# Tuning a nanobody against a TusA family sulfurtransferase

The starting design is a 124-residue nanobody with no settled position on its target, a TusA family sulfurtransferase from Acetobacteraceae. All structures and binding outcomes here are computed, and none has been checked by experiment.

Target: MDDTAQSAGPSAASPSTGAPRPPAPELLLDVKGLSCPLPVLRANRMLRGMPEGSRLRVLATDRAAVQDFHAFCRETGHALVAFGEEAGVLSFTIRRRSDPPA

Starting nanobody: QWQLVESGGGLVQAGGSLRLSCTASGRISSLFLIGWYRQTAGNEREWVAYISSDDFTSYADSVKGRFTISRDNAKNTVYLQMNSLKPEDTAVYYCAASSRRTVEPEEPESYDSWGQGTPVTVSS

Structure prediction before any mutation:
Amino acid sequence: MDDTAQSAGPSAASPSTGAPRPPAPELLLDVKGLSCPLPVLRANRMLRGMPEGSRLRVLATDRAAVQDFHAFCRETGHALVAFGEEAGVLSFTIRRRSDPPA
Amino acid sequence: QWQLVESGGGLVQAGGSLRLSCTASGRISSLFLIGWYRQTAGNEREWVAYISSDDFTSYADSVKGRFTISRDNAKNTVYLQMNSLKPEDTAVYYCAASSRRTVEPEEPESYDSWGQGTPVTVSS
Repeated sequence: MDDTAQSAGPSAASPSTGAPRPPAPELLLDVKGLSCPLPVLRANRMLRGMPEGSRLRVLATDRAAVQDFHAFCRETGHALVAFGEEAGVLSFTIRRRSDPPA
Repeated sequence: QWQLVESGGGLVQAGGSLRLSCTASGRISSLFLIGWYRQTAGNEREWVAYISSDDFTSYADSVKGRFTISRDNAKNTVYLQMNSLKPEDTAVYYCAASSRRTVEPEEPESYDSWGQGTPVTVSS
């Protein structure tokens, strides 16, 4: 068990979650090399076909994707649950929203 | 690990406003992600908002439209402007930061530095 605790205020010891988790089910969308608006358009198409609550991980290289995916998730109600950048590749993990009740 | 210090908490009537400040020991422009969490007794910390190094912001649904996160690099400070406060906003508010460039911003484990917290009480 990894004893690296979730961080808390500096005066308190932080507990660690150490149990390995199975990988969360997620689909991968590779849109490296594509420019705005293609990464968001492709992500939207994929998300429409995904179960509610499932996750899409998007890999992109166009810097506009940072703004575009934040705006996309805000406008659609999908959750942007993770994002990052490593070695020039941007990543976004999006959880499919629940559809509104009928 | 960065030293983060919150200030600006206090007692306010419902409908009022407060501005929280978070000042860092190093340059905040080198932090990838700075966020605010809040916690009530007996509960897990709840994510409130974050601001990225590119100044993109996101908010929890419970605070959208009422809270604004911002950054002033010259003052080395991140702010949380809290308007239209409700008794449900009563909590200890924590500033957190990550120097890692891949984060799950709603997960506390993504943040490698935390402040001591500043209490906010919203009376009805």

Residues are numbered sequentially along each chain, rather than by an antibody scheme. Each mutant is built on and compared with the template, the best design so far.

## P105F

Should P105F bind worse than the template? No, it is predicted to bind about the same. Phenylalanine replaces a rigid proline in CDR3, the nanobody's third binding loop, but neither version finds a definite place on the target.

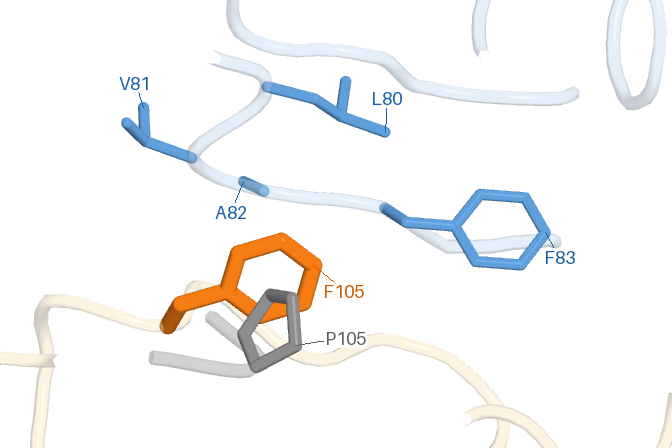
P105F, with the old side chain in gray, the new one in orange, and target residues Leu80 to Phe83 in blue. In every panel, a dashed line is a polar contact in that particular model; a bond that most other predictions lack is treated as absent in the text.

## F32M/S52F

Is F32M/S52F expected to keep, gain or lose binding? It is expected to lose some. CDR1 gives up an aromatic ring while CDR2 acquires one. With no reliable pose before or after, contacts cannot explain the drop.

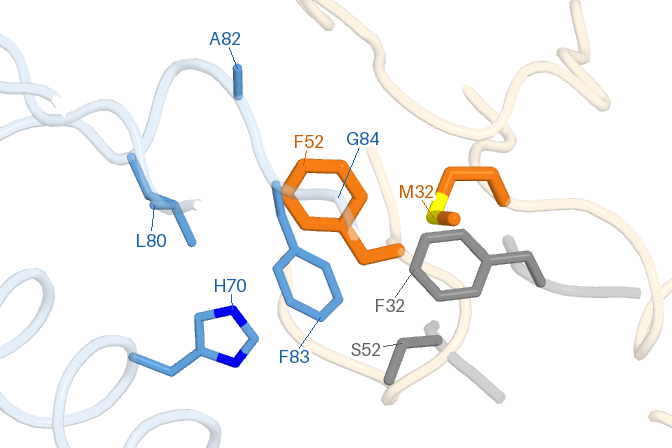
F32M/S52F with target residues His70, Leu80, Ala82, Phe83 and Gly84.

## Y50P/R101E

Where does Y50P/R101E land relative to the template? Below it, in the prediction. Proline removes a backbone hydrogen-bond donor in CDR2, and glutamate reverses a charge in CDR3. Either could hurt, but neither design docks clearly enough to tell.

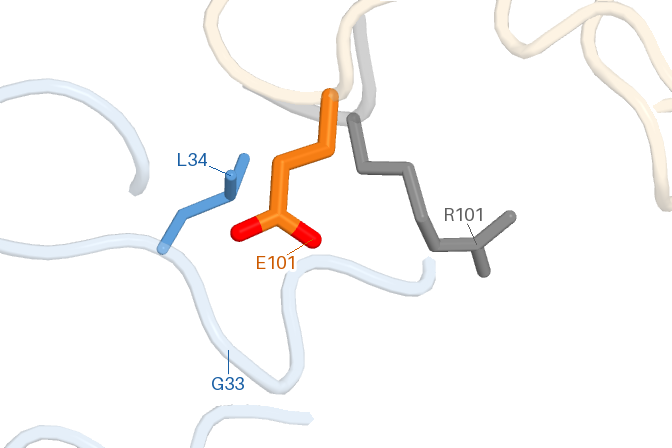
R101E with target residues Gly33 and Leu34, the old binder overlaid on the new pose.

## P105W

Is P105W worth pursuing? No, its predicted binding is worse. Tryptophan puts a still larger ring system where phenylalanine makes no difference. The nanobody's placement remains uncertain, so the cause does too.

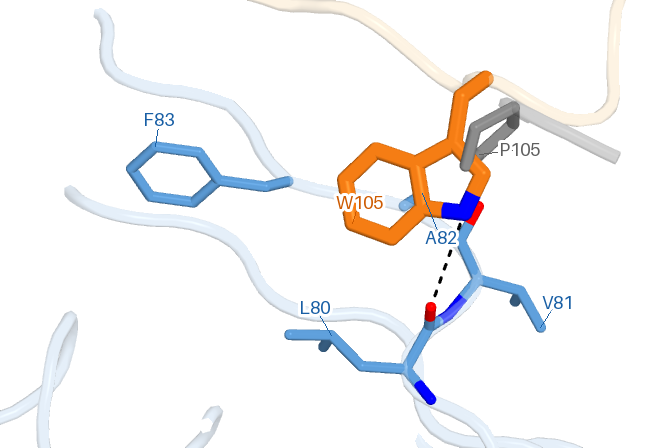
P105W with target residues Leu80 to Phe83.

## T102Q

What is the effect of T102Q on predicted binding? Positive. The nanobody now takes a well-defined pose, with Gln102 in CDR3 resting against target Gly84. Glutamine is longer than threonine and unbranched near the backbone, which may help it reach the surface that glycine leaves open. This mutant becomes the template.

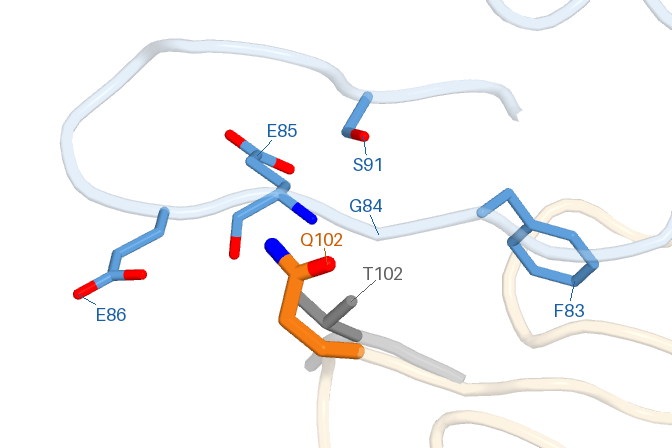
T102Q with target residues Phe83 to Glu86 and Ser91.

## F56Y

Should we expect F56Y to weaken binding? No, it is modelled as about equal. Either ring at this CDR2 position lies against target His70, and tyrosine's hydroxyl picks up no new partner. The template keeps Phe56.

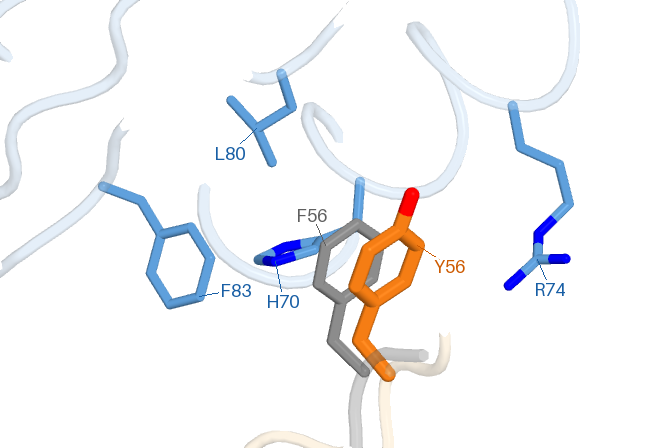
F56Y with target residues His70, Arg74, Leu80 and Phe83.

## Q102Y

Does Q102Y keep, gain or lose binding? The prediction is a loss. The template's Gln102 touches target Gly84, whereas the mutant has no dependable pose. A stiff aromatic ring may fit here less easily than flexible glutamine.

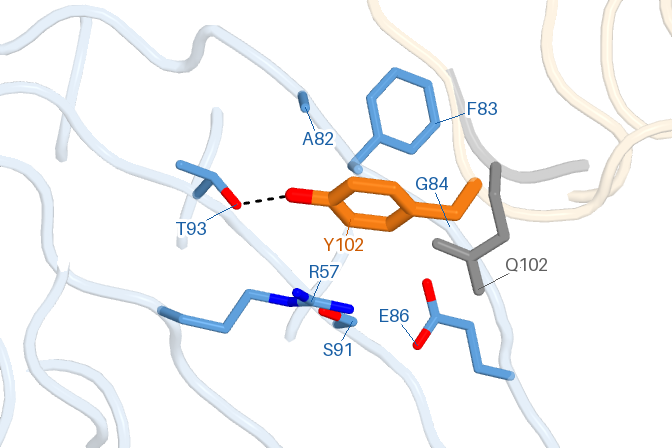
Q102Y with target residues including Arg57, Gly84, Ser91 and Thr93.

## V103L/P105W

Where does V103L/P105W rank against the template? Far below it, as computed. In the template, both CDR3 residues contact target Phe83, and Val103 also makes a backbone-to-backbone hydrogen bond with it. The mutant no longer docks clearly. Extra bulk may disturb that pairing, though the two mutations' effects cannot be separated.

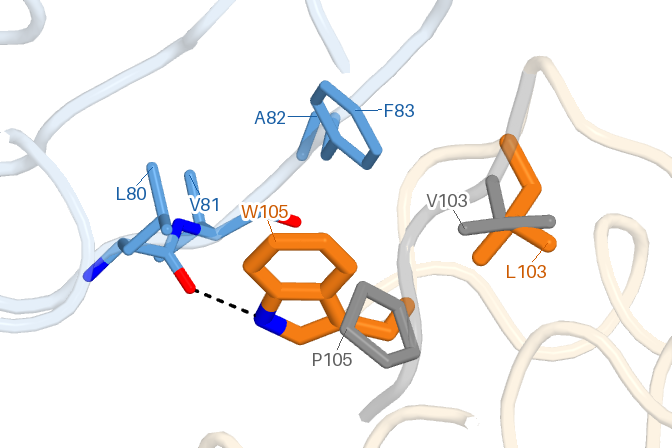
V103L/P105W with target residues Leu80 to Phe83.

## S52N/T57V

Is S52N/T57V worth keeping? No, it is predicted to bind worse. In CDR2, Ser52 sits against target Phe83, while Asn52 only grazes that residue and target Val66. The binder's Thr57 has a backbone hydrogen bond to target Arg74, but Val57 makes no lasting contact. Either loss could contribute.

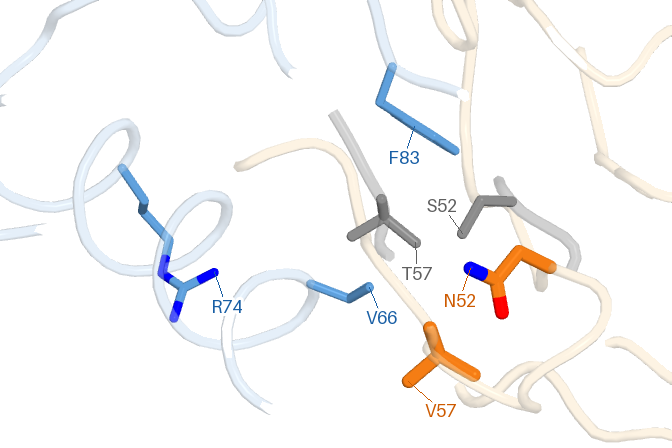
S52N/T57V with target residues Val66, Arg74 and Phe83.

## Y50L

What does Y50L do to modelled binding? The effect is strongly negative. Tyr50 in CDR2 leans on target Phe83, and with leucine there the whole pose becomes uncertain. At this position, simply remaining hydrophobic does not appear to be enough.

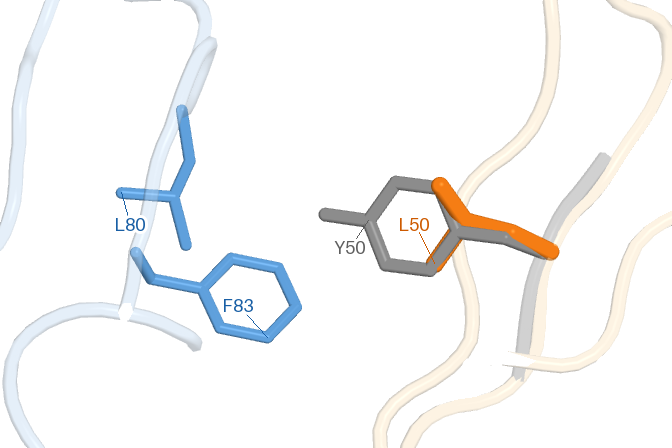
Y50L with target residues Leu80 and Phe83, the mutant overlaid on the template's pose.

## F56W

Should F56W bind less well than the template? No, the prediction is about level. The pose shifts, and the larger ring reaches target Ala71 and Arg74 as well as His70. Covering more surface brings no evident reward, so the template stands.

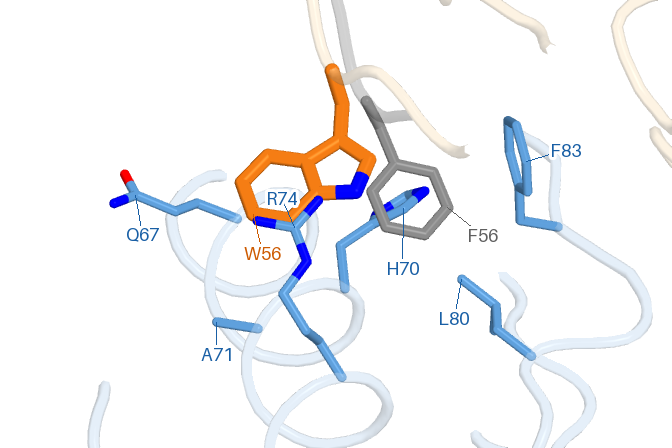
F56W with target residues including His70, Ala71 and Arg74.

## Y50N/S58T

Is Y50N/S58T likely to keep, gain or lose binding? It is predicted to keep it. Binder position 50 lets go of target Phe83, neither serine nor threonine at 58 holds a contact, and binder Thr57 loses its hydrogen bond to target Arg74.

The contacts do not explain why this is tolerated. It does suggest that losing the ring cannot alone account for Y50L. Neither mutation is carried forward.

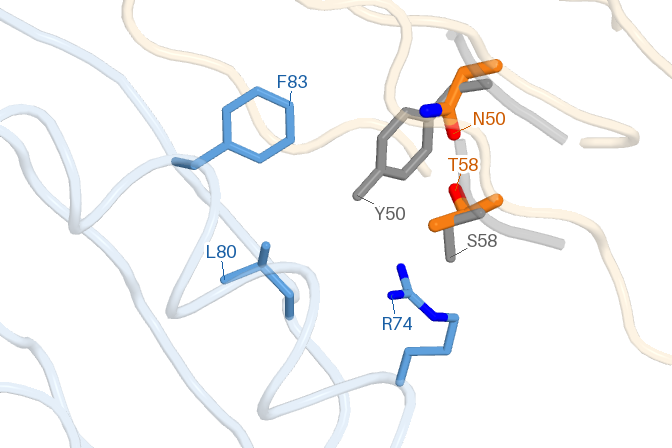
Y50N/S58T with target residues Arg74, Leu80 and Phe83.

## S58N/P105V

Where does S58N/P105V land? Far above the template in predicted binding. Asn58 in CDR2 hydrogen-bonds to the backbone of target Leu80, where serine had no steady partner. In CDR3, Pro105's contact with target Phe83 gives way to Val105, which packs against target Val81 and pairs with its backbone. Valine has the backbone NH that proline lacks, which plausibly helps the loop lie along this strand.

The pose shifts too. Binder Leu33 meets target Phe83, and binder Glu106 forms a salt bridge with target Arg95. Meanwhile, the binder's Tyr50 and Ser52 ease away from Phe83, and its Asp54 leaves target Val66. Neither mutation can take sole credit, and both enter the template.

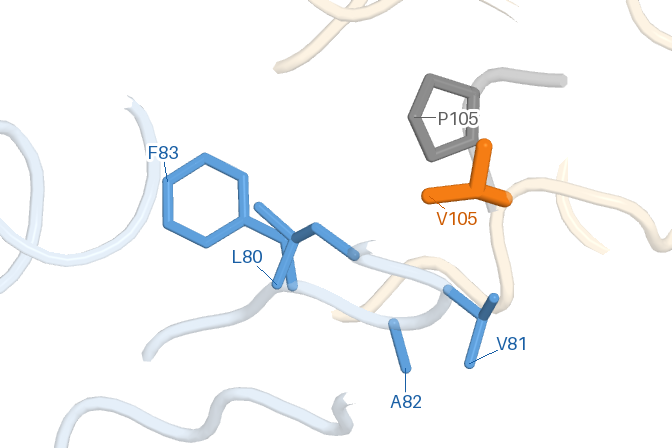
P105V with target residues Leu80 to Phe83.

## S52M

Is S52M worth taking further? No, it is expected to bind far worse. The binder's Ser52 now only brushes target Phe83, yet methionine leaves the nanobody without a clear pose. Space may be tight, which would fit the losses in the double mutants carrying phenylalanine or asparagine here.

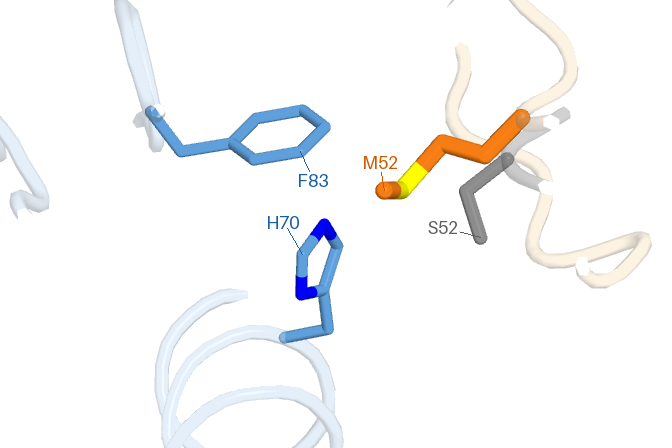
S52M with target residues His70 and Phe83.

## V103T/V105K

How does V103T/V105K affect predicted binding? Very negatively. The template's Val103 and Val105 pair with the backbones of target Phe83 and Val81, respectively, and the mutant has no settled placement. Although those bonds use main-chain atoms, polar threonine and charged lysine may together be a poor match for this hydrophobic stretch.

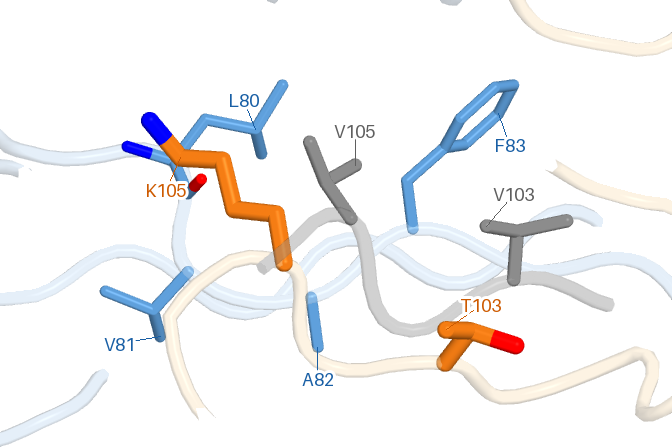
V103T/V105K with target residues Leu80 to Phe83.

## Y50W/R101T

Should Y50W/R101T bind worse than the template? Yes, far worse by prediction. The template's Tyr50 now touches and hydrogen-bonds to target His70, while its Arg101 holds target Glu85 through a salt bridge and a backbone hydrogen bond. The mutations remove both the tyrosine hydroxyl and the positive charge, and no reliable pose remains. Either could be responsible.

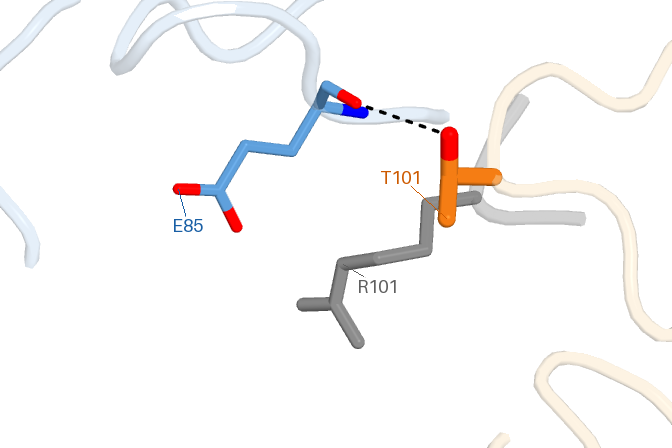
R101T with target residue Glu85.

## R101L

Will R101L keep, gain or lose binding? It is predicted to lose a great deal. The binder's Leu101 retains the backbone hydrogen bond to target Glu85 but cannot form the salt bridge. Because this mutation stands alone, it points to the charge pair as an important part of the interface.

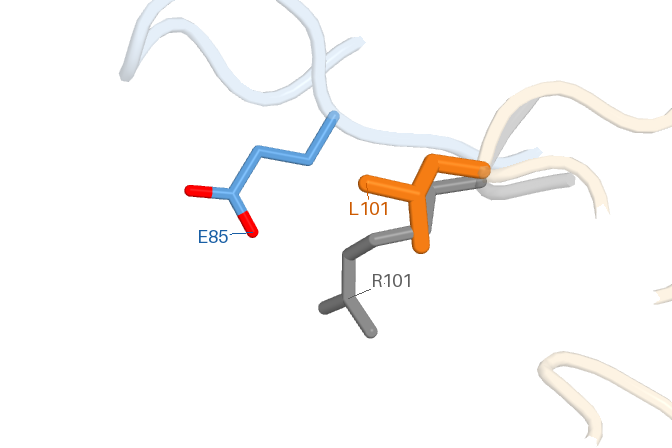
R101L with target residue Glu85.

## F32W/E104Y

Where does F32W/E104Y stand against the template? Above it, as modelled. In CDR1, Trp32 keeps phenylalanine's contacts with target Phe83 and Gly84, extends to Glu85, and hydrogen-bonds to the Phe83 backbone, presumably through its ring NH.

In CDR3, Glu104's salt bridge to target Arg55 is gone. Tyr104 instead nestles among target Pro20, Pro22, Pro23, Glu26, Ala82 and Thr93, with a hydrogen bond to Glu26. Aromatic rings often stack well on prolines, which may explain the fit. Nearby, binder Gln102 gains contact with target Ala19 and Pro20, and binder Glu107 with target Pro23. Both mutations join the template, their separate contributions unknown.

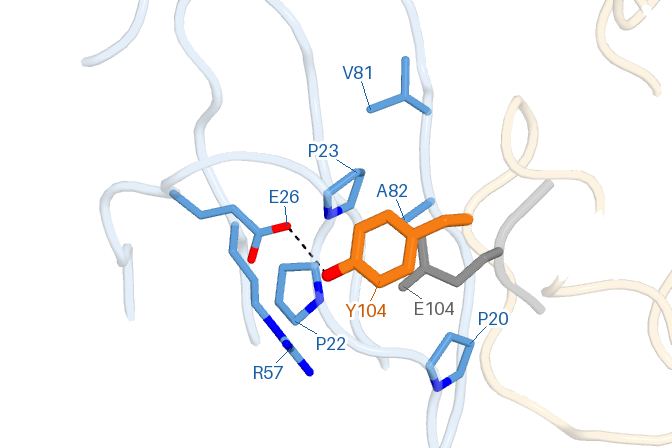
E104Y with target residues including Pro20, Pro22, Pro23, Glu26 and Ala82.

## F56Y on the updated template

Is F56Y worth pursuing in this setting? Not for binding, which is predicted to be about unchanged. Both rings rest on the same helical patch of target Val66, Gln67 and His70, so the template again keeps phenylalanine.

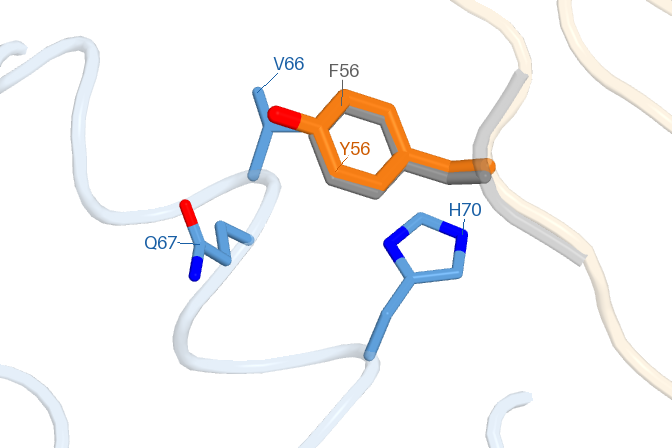
F56Y with target residues Val66, Gln67 and His70.

## What this target wants from a binder

The best design overall is F32W/S58N/T102Q/E104Y/P105V. It has a well-defined modelled interface and is predicted to bind far better than the start.

Its sequence: QWQLVESGGGLVQAGGSLRLSCTASGRISSLWLIGWYRQTAGNEREWVAYISSDDFTNYADSVKGRFTISRDNAKNTVYLQMNSLKPEDTAVYYCAASSRRQVYVEEPESYDSWGQGTPVTVSS

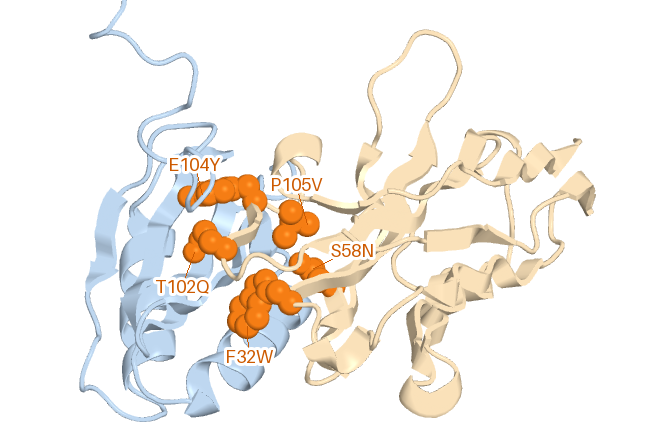
The whole final complex, with the target in pale blue, the binder in pale orange, and side chains that differ from the start as orange spheres.

The predictions favor a CDR3 that runs along a target strand, with binder Arg101, Val103 and Val105 pairing backbone to backbone with target Glu85, Phe83 and Val81. They favor a positive side chain at 101 and compact hydrophobic ones at 103 and 105. Between these, the binder's flexible Gln102 and aromatic Tyr104 meet the target's proline-rich loop, while its acidic Glu106 pairs with target Arg95.

The other binder loops supply rings and hydrogen bonds. Trp32 and Leu33 cover target Phe83, Tyr50 engages target His70, and the Asn58 amide reaches the backbone of target Leu80. Binder position 56 accepts each aromatic residue tried against the target's helix, with no clear preference.

The predictions argue against bulk at binder position 52, leucine at 50, tyrosine at 102 and loss of the charge at 101. They also disfavor making 103 and 105 jointly larger or more polar. Several of these preferences come from paired mutations, so they are best supported in the combinations shown.